Scientist: How does a nanobody grip a helical surface where greasy side chains sit among acidic ones? The target is an antitoxin SocA-like Panacea domain-containing protein from Frankiaceae.

Target sequence: MDEHDRIVTESLLRDDLDVQPDEAKFAELLLLVAEELADDPYGGATKANKVLYFAEFAHVRETGLPITGVRYRKLERGPAPRHLRAIRDHLIDNGDAVLIKERVLGYEQHRLRPTRPARRELFSATELKAVQDAVNLLRGHTNADASERSHREPGWQLVNDGEDIPYVAALLPQHQPQPSPRMMDRLRQIGEEYARRERPAP

Starting nanobody: QVQLQESGGGLVQPGGSLRLSCAASGSNIIFLTMGWYRQPPGKQREWVATIGIFGRISYADSVKGRFAISRDNAKNTVYLQMNDLKPEDTAVYYCNAARLRRRSWGQGTQVTVSS

This is the structural model for those sequences.
């Protein structure tokens, strides 16, 4: 059984490396999340990143698949999608969104405001549910509260700062106390390999 | 590529029970997130239940307490025990196998709950 679990985990980690991010779908997901956060006073980029993270990893947990497969990094303020700035800027350049600078409780935040509806037909019912559940999870919470919730996630705890959080972490049992040193090394290796790879398109 | 074959559907009266089976071939289910989905007449396919690679089980709210997903790794088979069936459970039931970047569907098995 321990050998069995090791074999399964190593196989999953190899598959995680080969997850191809769908950046066009991610751009649409970004618009969808921005729509859902429109009435949230804390609905700037920091909370949007958390909503995206929780939605993607919850979808893996519940269905075995991410929504877009975009990589998320462990940062001080919580998980954040790789290449977010480039994808966001592409939406703005195309006229699909504008970036609004706001002040909330003395802090500056940047809110993405769509200029067209998100194309919901690009998402399955389970994907839309995952987004709505993530939005509801964080509704009314401050950015500090949202960051603290992300720090409790198993994937957050498995990697070093600046490393990619593997989707495999959503599949692991929540009762596992600490990953083995070998598992931690392998998860770190995946994050490093992803960081080295060229990512011009999906 | 995994192939999935469902069986065990049929016609049943309200309050009755059925057990669906999903036999997998071409891959071992220990490497897969296995699930049941259903498509009611005229509606989109909806999620029913999932059993994860490491045994985590989740259910849709509409079936909690009535349905039970399980697997038999030796037989490479997943089951859905459906109890206290209601007319709204009428649907084609699909087995699903998923792993991070790909999924496979079975052909489906009809469940009809009618007086």
């Amino acid at each position: 059984m321990d050998e069995h679990d090791r074999i399964v985990t190593e196989s999953l980690l190899r598959d995680d490396l080969d997850v191809q991010p769908d950046e066009a779908k991610f751009a649409e997901l970004l618009l969808l999340v921005a729509e859902e956060l429109a009435d949230d006073p804390y609905g700037g980029a920091t909370k949007a990143n958390k909503v995206l993270y929780f939605a993607e990893f919850a979808h893996v947990r519940e269905t075995g698949l991410p929504i877009t497969g975009v990589r998320y990094r462990k940062l001080e303020r919580g998980p954040a999608p790789r290449h977010l700035r480039a994808i966001r800027d592409h939406l703005i350049d195309n006229g699909d969104a504008v970036l609004i600078k706001e002040r909330v409780l003395g802090y500056e935040q940047h809110r993405l405001r769509p200029t067209r509806p998100a194309r919901r037909e690009l998402f399955s019912a389970t994907e839309l549910k995952a987004v709505q559940d993530a939005v509801n999870l964080l509704r009314g919470h401050t950015n500090a509260d949202a960051s603290e919730r992300s720090h409790r996630e198993p994937g957050w705890q498995l990697v070093n700062d600046g490393e990619d959080i593997p989707y495999v972490a959503a599949l692991l049992p929540q009762h596992q106390p600490q990953p083995s040193p070998r598992m931690m090394d392998r998860l770190r290796q995946i994050g490093e390999e992803y960081a080295r790879r060229e990512r011009p398109a999906p | 590529q995994v192939q999935l074959q469902e069986s065990g559907g049929g016609l049943v009266q309200p309050g009755g029970s059925l057990r669906l089976s999903c036999a997998a071939s071409g891959s071992n289910i220990i490497f897969l997130t296995m699930g049941w989905y259903r498509q009611p007449p005229g509606k989109q396919r909806e999620w029913v239940a999932t059993i994860g690679i490491f045994g985590r089980i989740s259910y849709a709210d509409s079936v909690k307490g009535r349905f039970a997903i399980s697997r038999d790794n030796a037989k490479n088979t997943v089951y859905l025990q459906m109890n206290d069936l209601k007319p709204e459970d009428t649907a084609v039931y699909y087995c699903n196998a998923a792993r991070l970047r790909r999924r496979s569907w079975g052909q489906g098995t009809q469940v009809t709950v009618s007086s």

Colleague: It has to cover nonpolar patches without stranding charges away from water. Every structure and outcome here is computed, with no laboratory measurement behind it. Numbering is sequential along each chain, with no antibody scheme. Mutations are always in the binder, and each mutant is compared with the reference, the best design so far.

Scientist: What happens with I53Q and R101L?

Colleague: Predicted affinity is much lower. In the reference, I53 in CDR2 rests on target V8 and L12, and R101 in CDR3 lies against target D18 and V19. The mutant has no reliable pose. A polar amide on a greasy patch could be costly, as could losing a positive charge near aspartate.

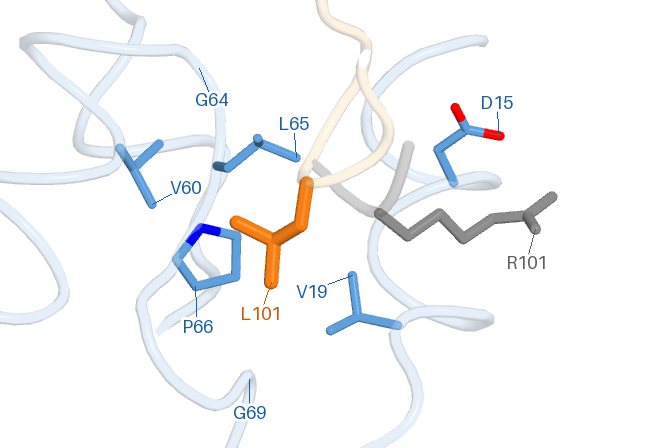
R101L is overlaid on the reference pose near target D15, V19 and L65, with the old side chain gray, the new one orange and target residues blue. Each close-up shows one of several predicted models, with close polar atoms joined by dashes; the description keeps to bonds found in a majority of the models.

Scientist: And F54R?

Colleague: It is predicted to be severely damaging. The ring of F54 in CDR2 covers target D5, V8, L12 and L171, and with arginine the model cannot place the binder confidently. This mostly nonpolar patch probably suits a charge poorly, despite the aspartate.

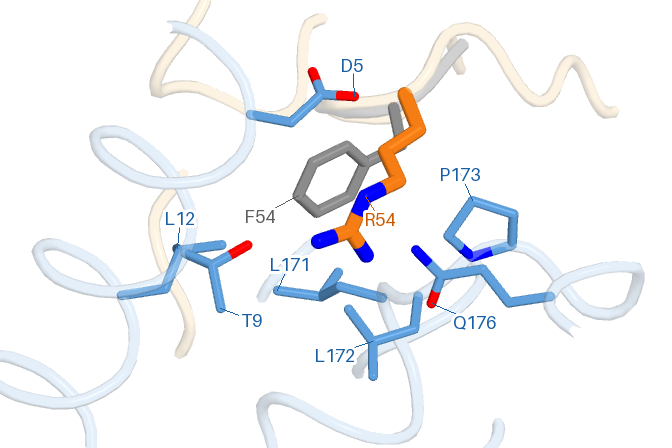
F54R is overlaid on the reference pose near target D5, L12 and L171.

Scientist: What about F54M with R56S?

Colleague: The pair is expected to hurt, and the pose is uncertain. Methionine stays nonpolar but lacks the flat ring. Serine removes the like-charge encounter of CDR2's R56 with target R61, but also their packing. Either change could be responsible.

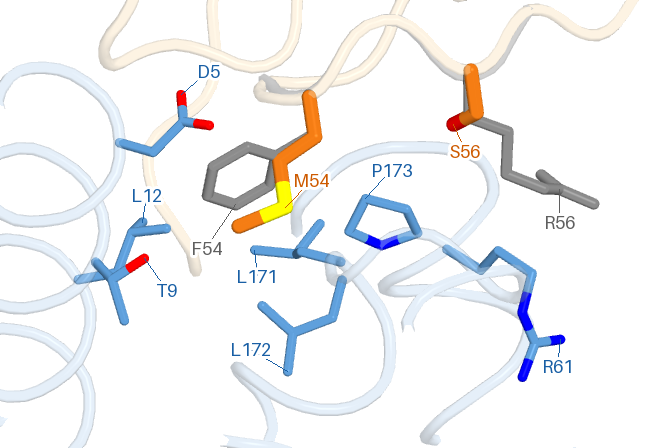
F54M and R56S are overlaid on the reference pose near target L12, R61 and L171.

Scientist: How do N28S and R103E fare?

Colleague: They are predicted to be strongly advantageous, and this mutant becomes the reference. Position 28 in CDR1 has no stable contact before or after, while 103 in CDR3 leans on target L65 either way. Binder F31 loses touch with target I7. The contacts don't explain the gain, and neither mutation can be credited alone.

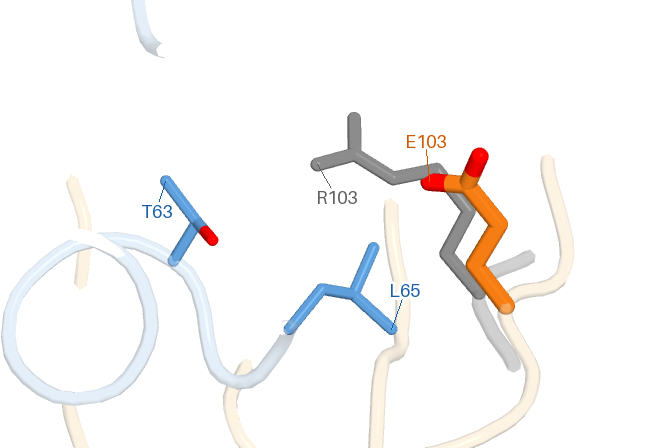
R103E is shown beside target T63 and L65.

Scientist: Then S58Y with E103Y?

Colleague: Predicted affinity is far lower, with no dependable pose. In the reference, S58 in CDR2 hydrogen-bonds to target E62, and E103 touches target L65. Bulky rings may not fit these places, and this also removes the newly acquired glutamate.

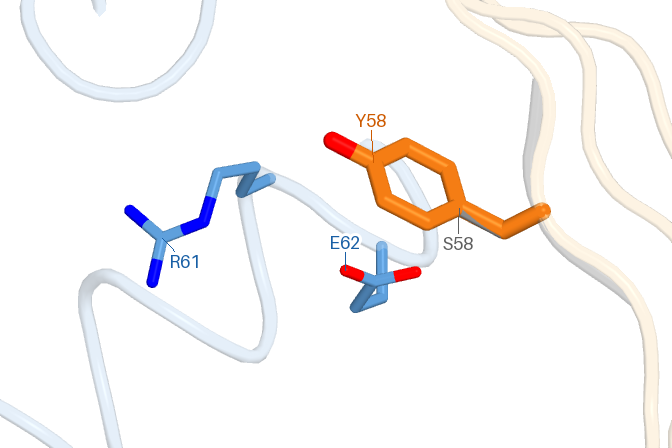
S58Y is overlaid on the reference pose near target R61 and E62.

Scientist: What does R99K do?

Colleague: It is expected to help, and it is carried forward. In CDR3, lysine keeps arginine's hydrogen bond to target S11, salt bridge to D15 and contact with L12, and now also rests against S11. Binder F54 loses contact with target L172 and P173. The smaller charged group may simply fit better.

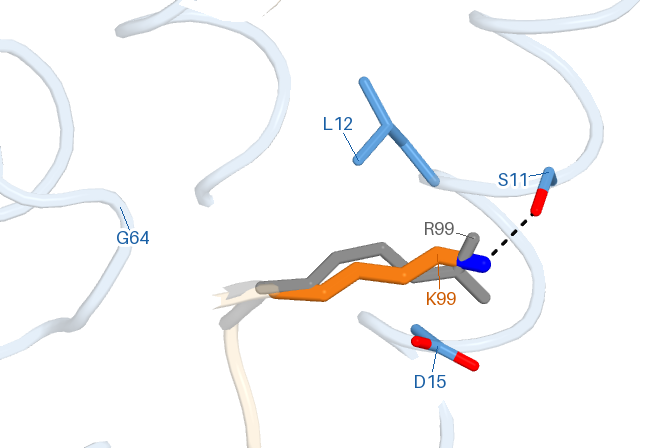
R99K is shown with target S11, L12 and D15.

Scientist: And next door, L100F?

Colleague: That is predicted to be very damaging. L100 sits against target L12 and D16, with a backbone hydrogen bond to G64. Phenylalanine keeps these and also reaches target D15, V19, Y167, V168 and L171. However, binder R101 loses its salt bridge to target D15, and framework W47 leaves target T126. The ring may shift the whole binder, so touching more residues need not help.

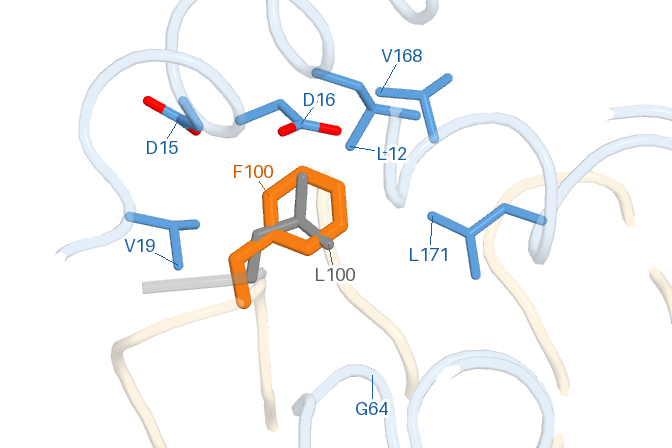
L100F is shown among target L12, D16, V19 and L171.

Scientist: What about R56K and K99R?

Colleague: Predicted affinity is sharply lower. R56 lies on target R61 and forms a salt bridge with E62, whereas K56 only grazes target R61 and Q174. R99 retains the bonds to target S11 and D15, but undoes the earlier gain. Both mutations probably contribute.

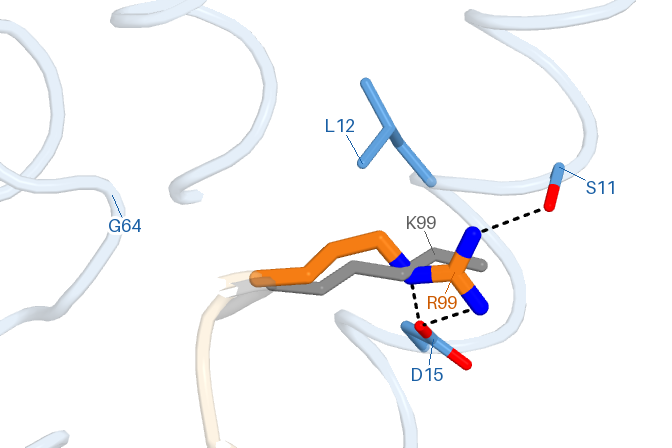
K99R is shown with target S11, L12 and D15.

Scientist: Suppose we take A98F with L100S?

Colleague: They are expected to hurt badly, and no trustworthy pose emerges. A98 in CDR3 sits against target G64 and L65, where a ring may lack room. Serine would meanwhile give up most of leucine's nonpolar cover of target L12.

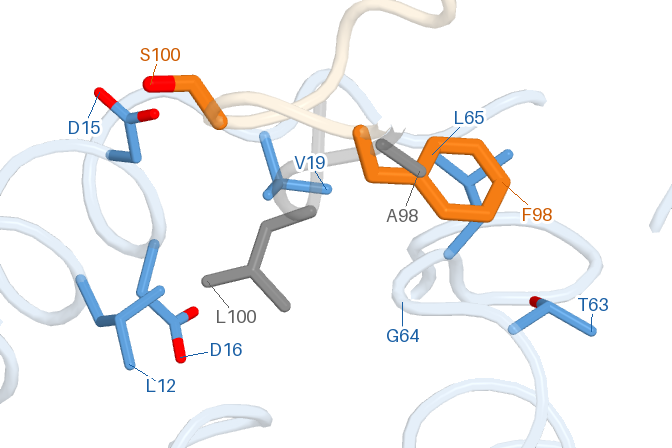
A98F and L100S are overlaid on the reference pose near target L12, G64 and L65.

Scientist: How about F31Y and T50S?

Colleague: The combination is predicted to be highly damaging. F31 in CDR1 touches target I7, V8 and S11 in the current reference, and tyrosine loses I7. In CDR2, serine keeps T50's hydrogen bond to the target E62 backbone but no longer packs against that residue. Binder F54 gains target P173, yet these small losses of fit seem to matter more.

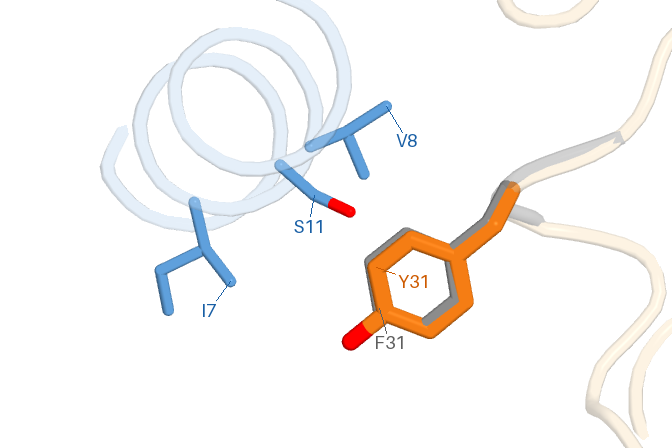
F31Y is shown with target I7, V8 and S11.

Scientist: And R56W with K99E?

Colleague: Predicted affinity is much lower, and the binder's placement is unclear. Tryptophan cannot reproduce R56's salt bridge to target E62. Glutamate at 99 would face target D15, likely replacing attraction with repulsion.

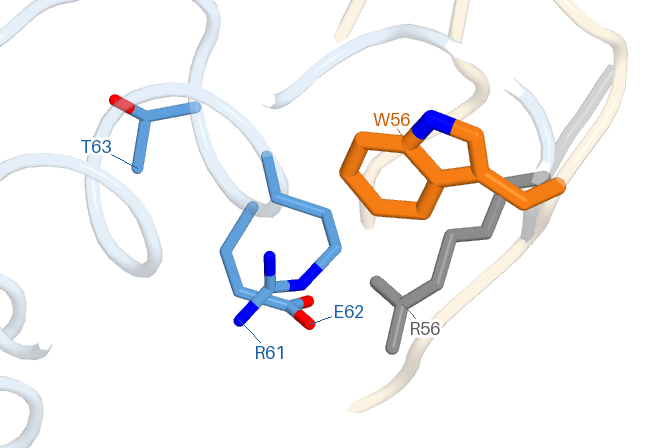
R56W is overlaid on the reference pose near target R61, E62 and T63.

Scientist: What does R101H do?

Colleague: It is predicted to be tolerated, with essentially no change, so the reference keeps R101. Histidine still lies against target D15, D18 and V19 but forms no salt bridge to D15. That bridge appears dispensable, which suggests its loss alone doesn't explain L100F.

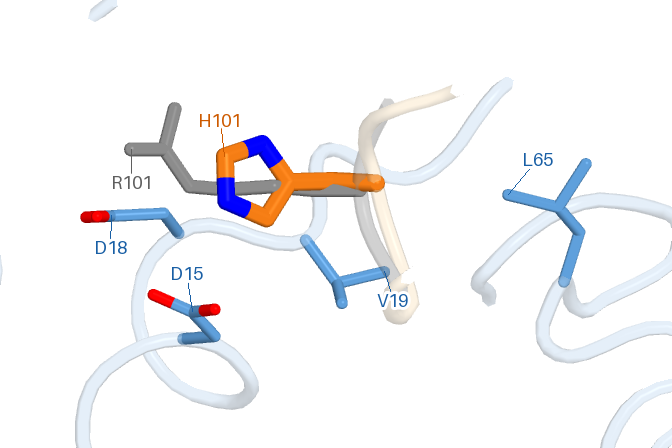
R101H is shown with target D15, D18 and V19.

Scientist: What about I30V and F31L in CDR1?

Colleague: They are expected to hurt. I30 rests on target H4 and V8, while valine just brushes V8. Leucine at 31 loses target I7. Binder F54 also slips off target D5 and V8, and L100 off target L12, so the smaller side chains may loosen the fit along this helix.

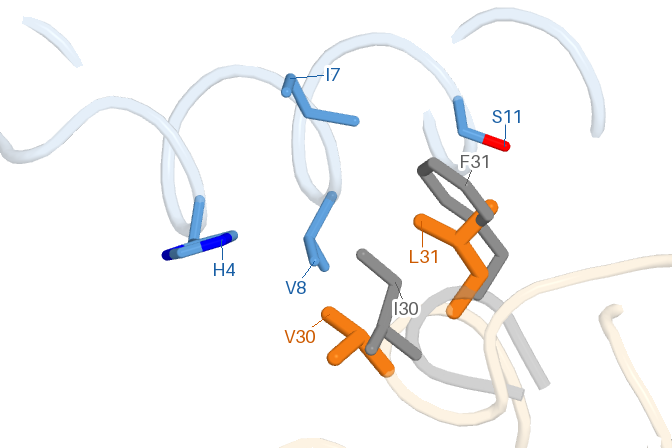
I30V and F31L are shown with target H4, I7, V8 and S11.

Scientist: And T33V with I53V?

Colleague: This pair is predicted to be advantageous and gives the new reference. In CDR1, V33 keeps threonine's contacts with target T63 and G64 and adds L171. V53 touches target V8 and L12, where I53 in the preceding reference touches only L12. Binder F54 regains target L172 and P173. Swapping a hydroxyl for a methyl and trimming the isoleucine may let the surfaces settle together, though their shares can't be separated.

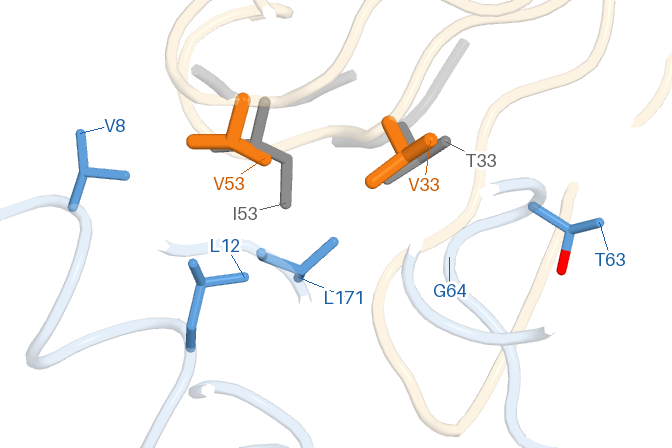
T33V and I53V are shown with target V8, L12, T63, G64 and L171.

Scientist: How does L100T fare?

Colleague: Predicted affinity is far lower. Threonine loses leucine's contacts with target L12, D15 and D16 and the backbone bond to G64, merely skimming target L65 and P66. Binder R56 gains a hydrogen bond to the target R61 backbone, but binder F54 and A98 both lose contacts. Leucine's size and shape seem to hold this loop in place.

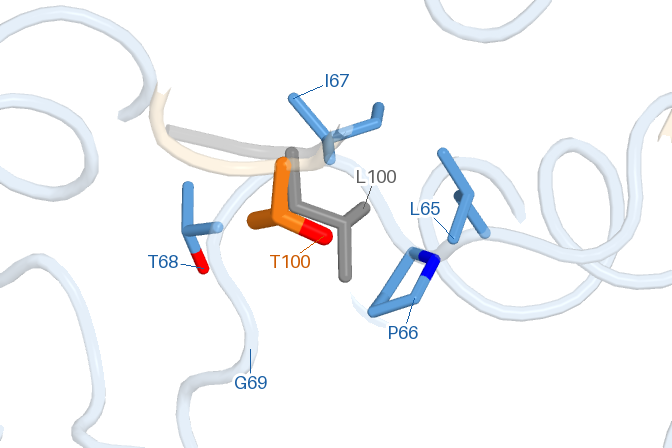
L100T is shown near target L65 and P66, with the old binder overlaid on the new pose.

Scientist: What about F31I and S58I?

Colleague: They are predicted to be damaging. I31 keeps target V8 and S11 but misses I7. I58 rests on target R61 and cannot make serine's hydrogen bond to E62. Binder R56 loses its bridge to that glutamate too, plausibly leaving the charge poorly satisfied.

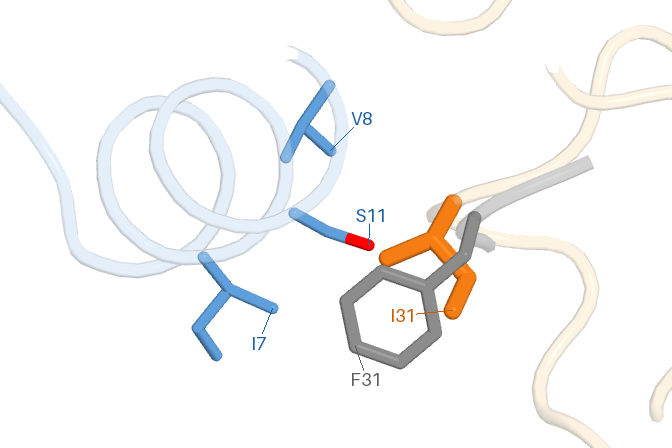
F31I is shown with target I7, V8 and S11.

Scientist: And L100E with E103P?

Colleague: They are expected to hurt greatly, and the model finds no convincing pose. Glutamate at 100 would bring negative charge beside target D15 and D16. Proline at 103, by target L65, could distort CDR3.

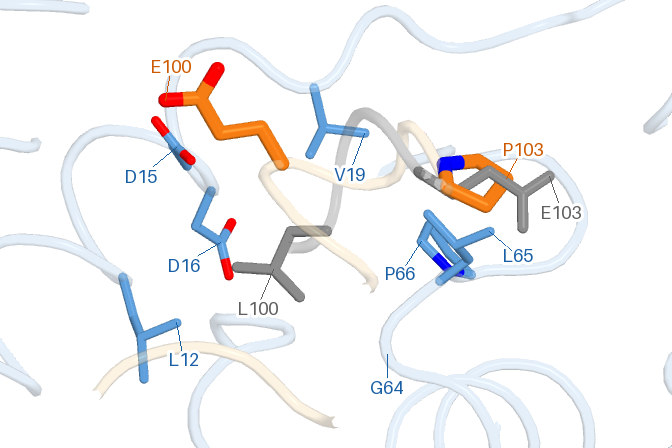
L100E and E103P are overlaid on the reference pose near target D15, D16 and L65.

Scientist: Which design is best overall?

Colleague: The one carrying N28S, T33V, I53V, R99K and R103E. Its predicted affinity is much higher than the starting nanobody's, and its interface is confidently modelled.

Final sequence: QVQLQESGGGLVQPGGSLRLSCAASGSSIIFLVMGWYRQPPGKQREWVATIGVFGRISYADSVKGRFAISRDNAKNTVYLQMNDLKPEDTAVYYCNAAKLRRESWGQGTQVTVSS

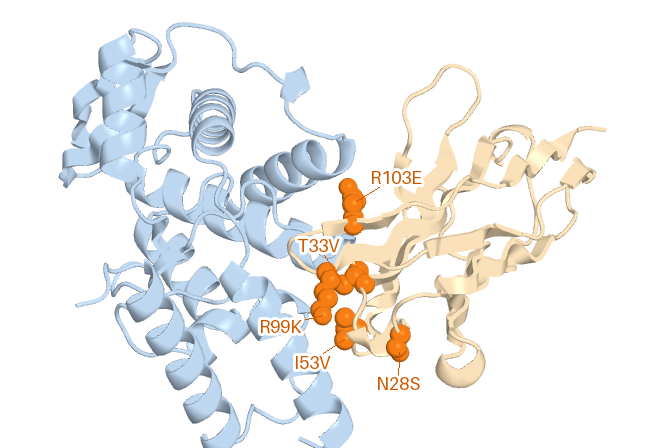
The final complex has the target in pale blue, the binder in pale orange and the changed side chains as orange spheres.

Scientist: So what does this target want from a binder?

Colleague: The predictions favor closely fitted nonpolar side chains around target I7, V8, L12 and L171: binder I30, F31, V33, V53, F54 and L100. They favor lysine at binder 99 for target S11 and D15, and binder T50, R56 and S58 around target E62. Small A98 and acidic E103 accompany these beside target L65, while binder 101 accepts arginine or histidine. Many of these preferences rest on paired mutations and are tentative.

The clearest things to avoid are arginine at binder 54 and either a bulky ring or a short polar side chain at 100. Less certainly, the predictions disfavor replacing F31, removing the binder's partners for target E62, and placing acids opposite target D15 and D16.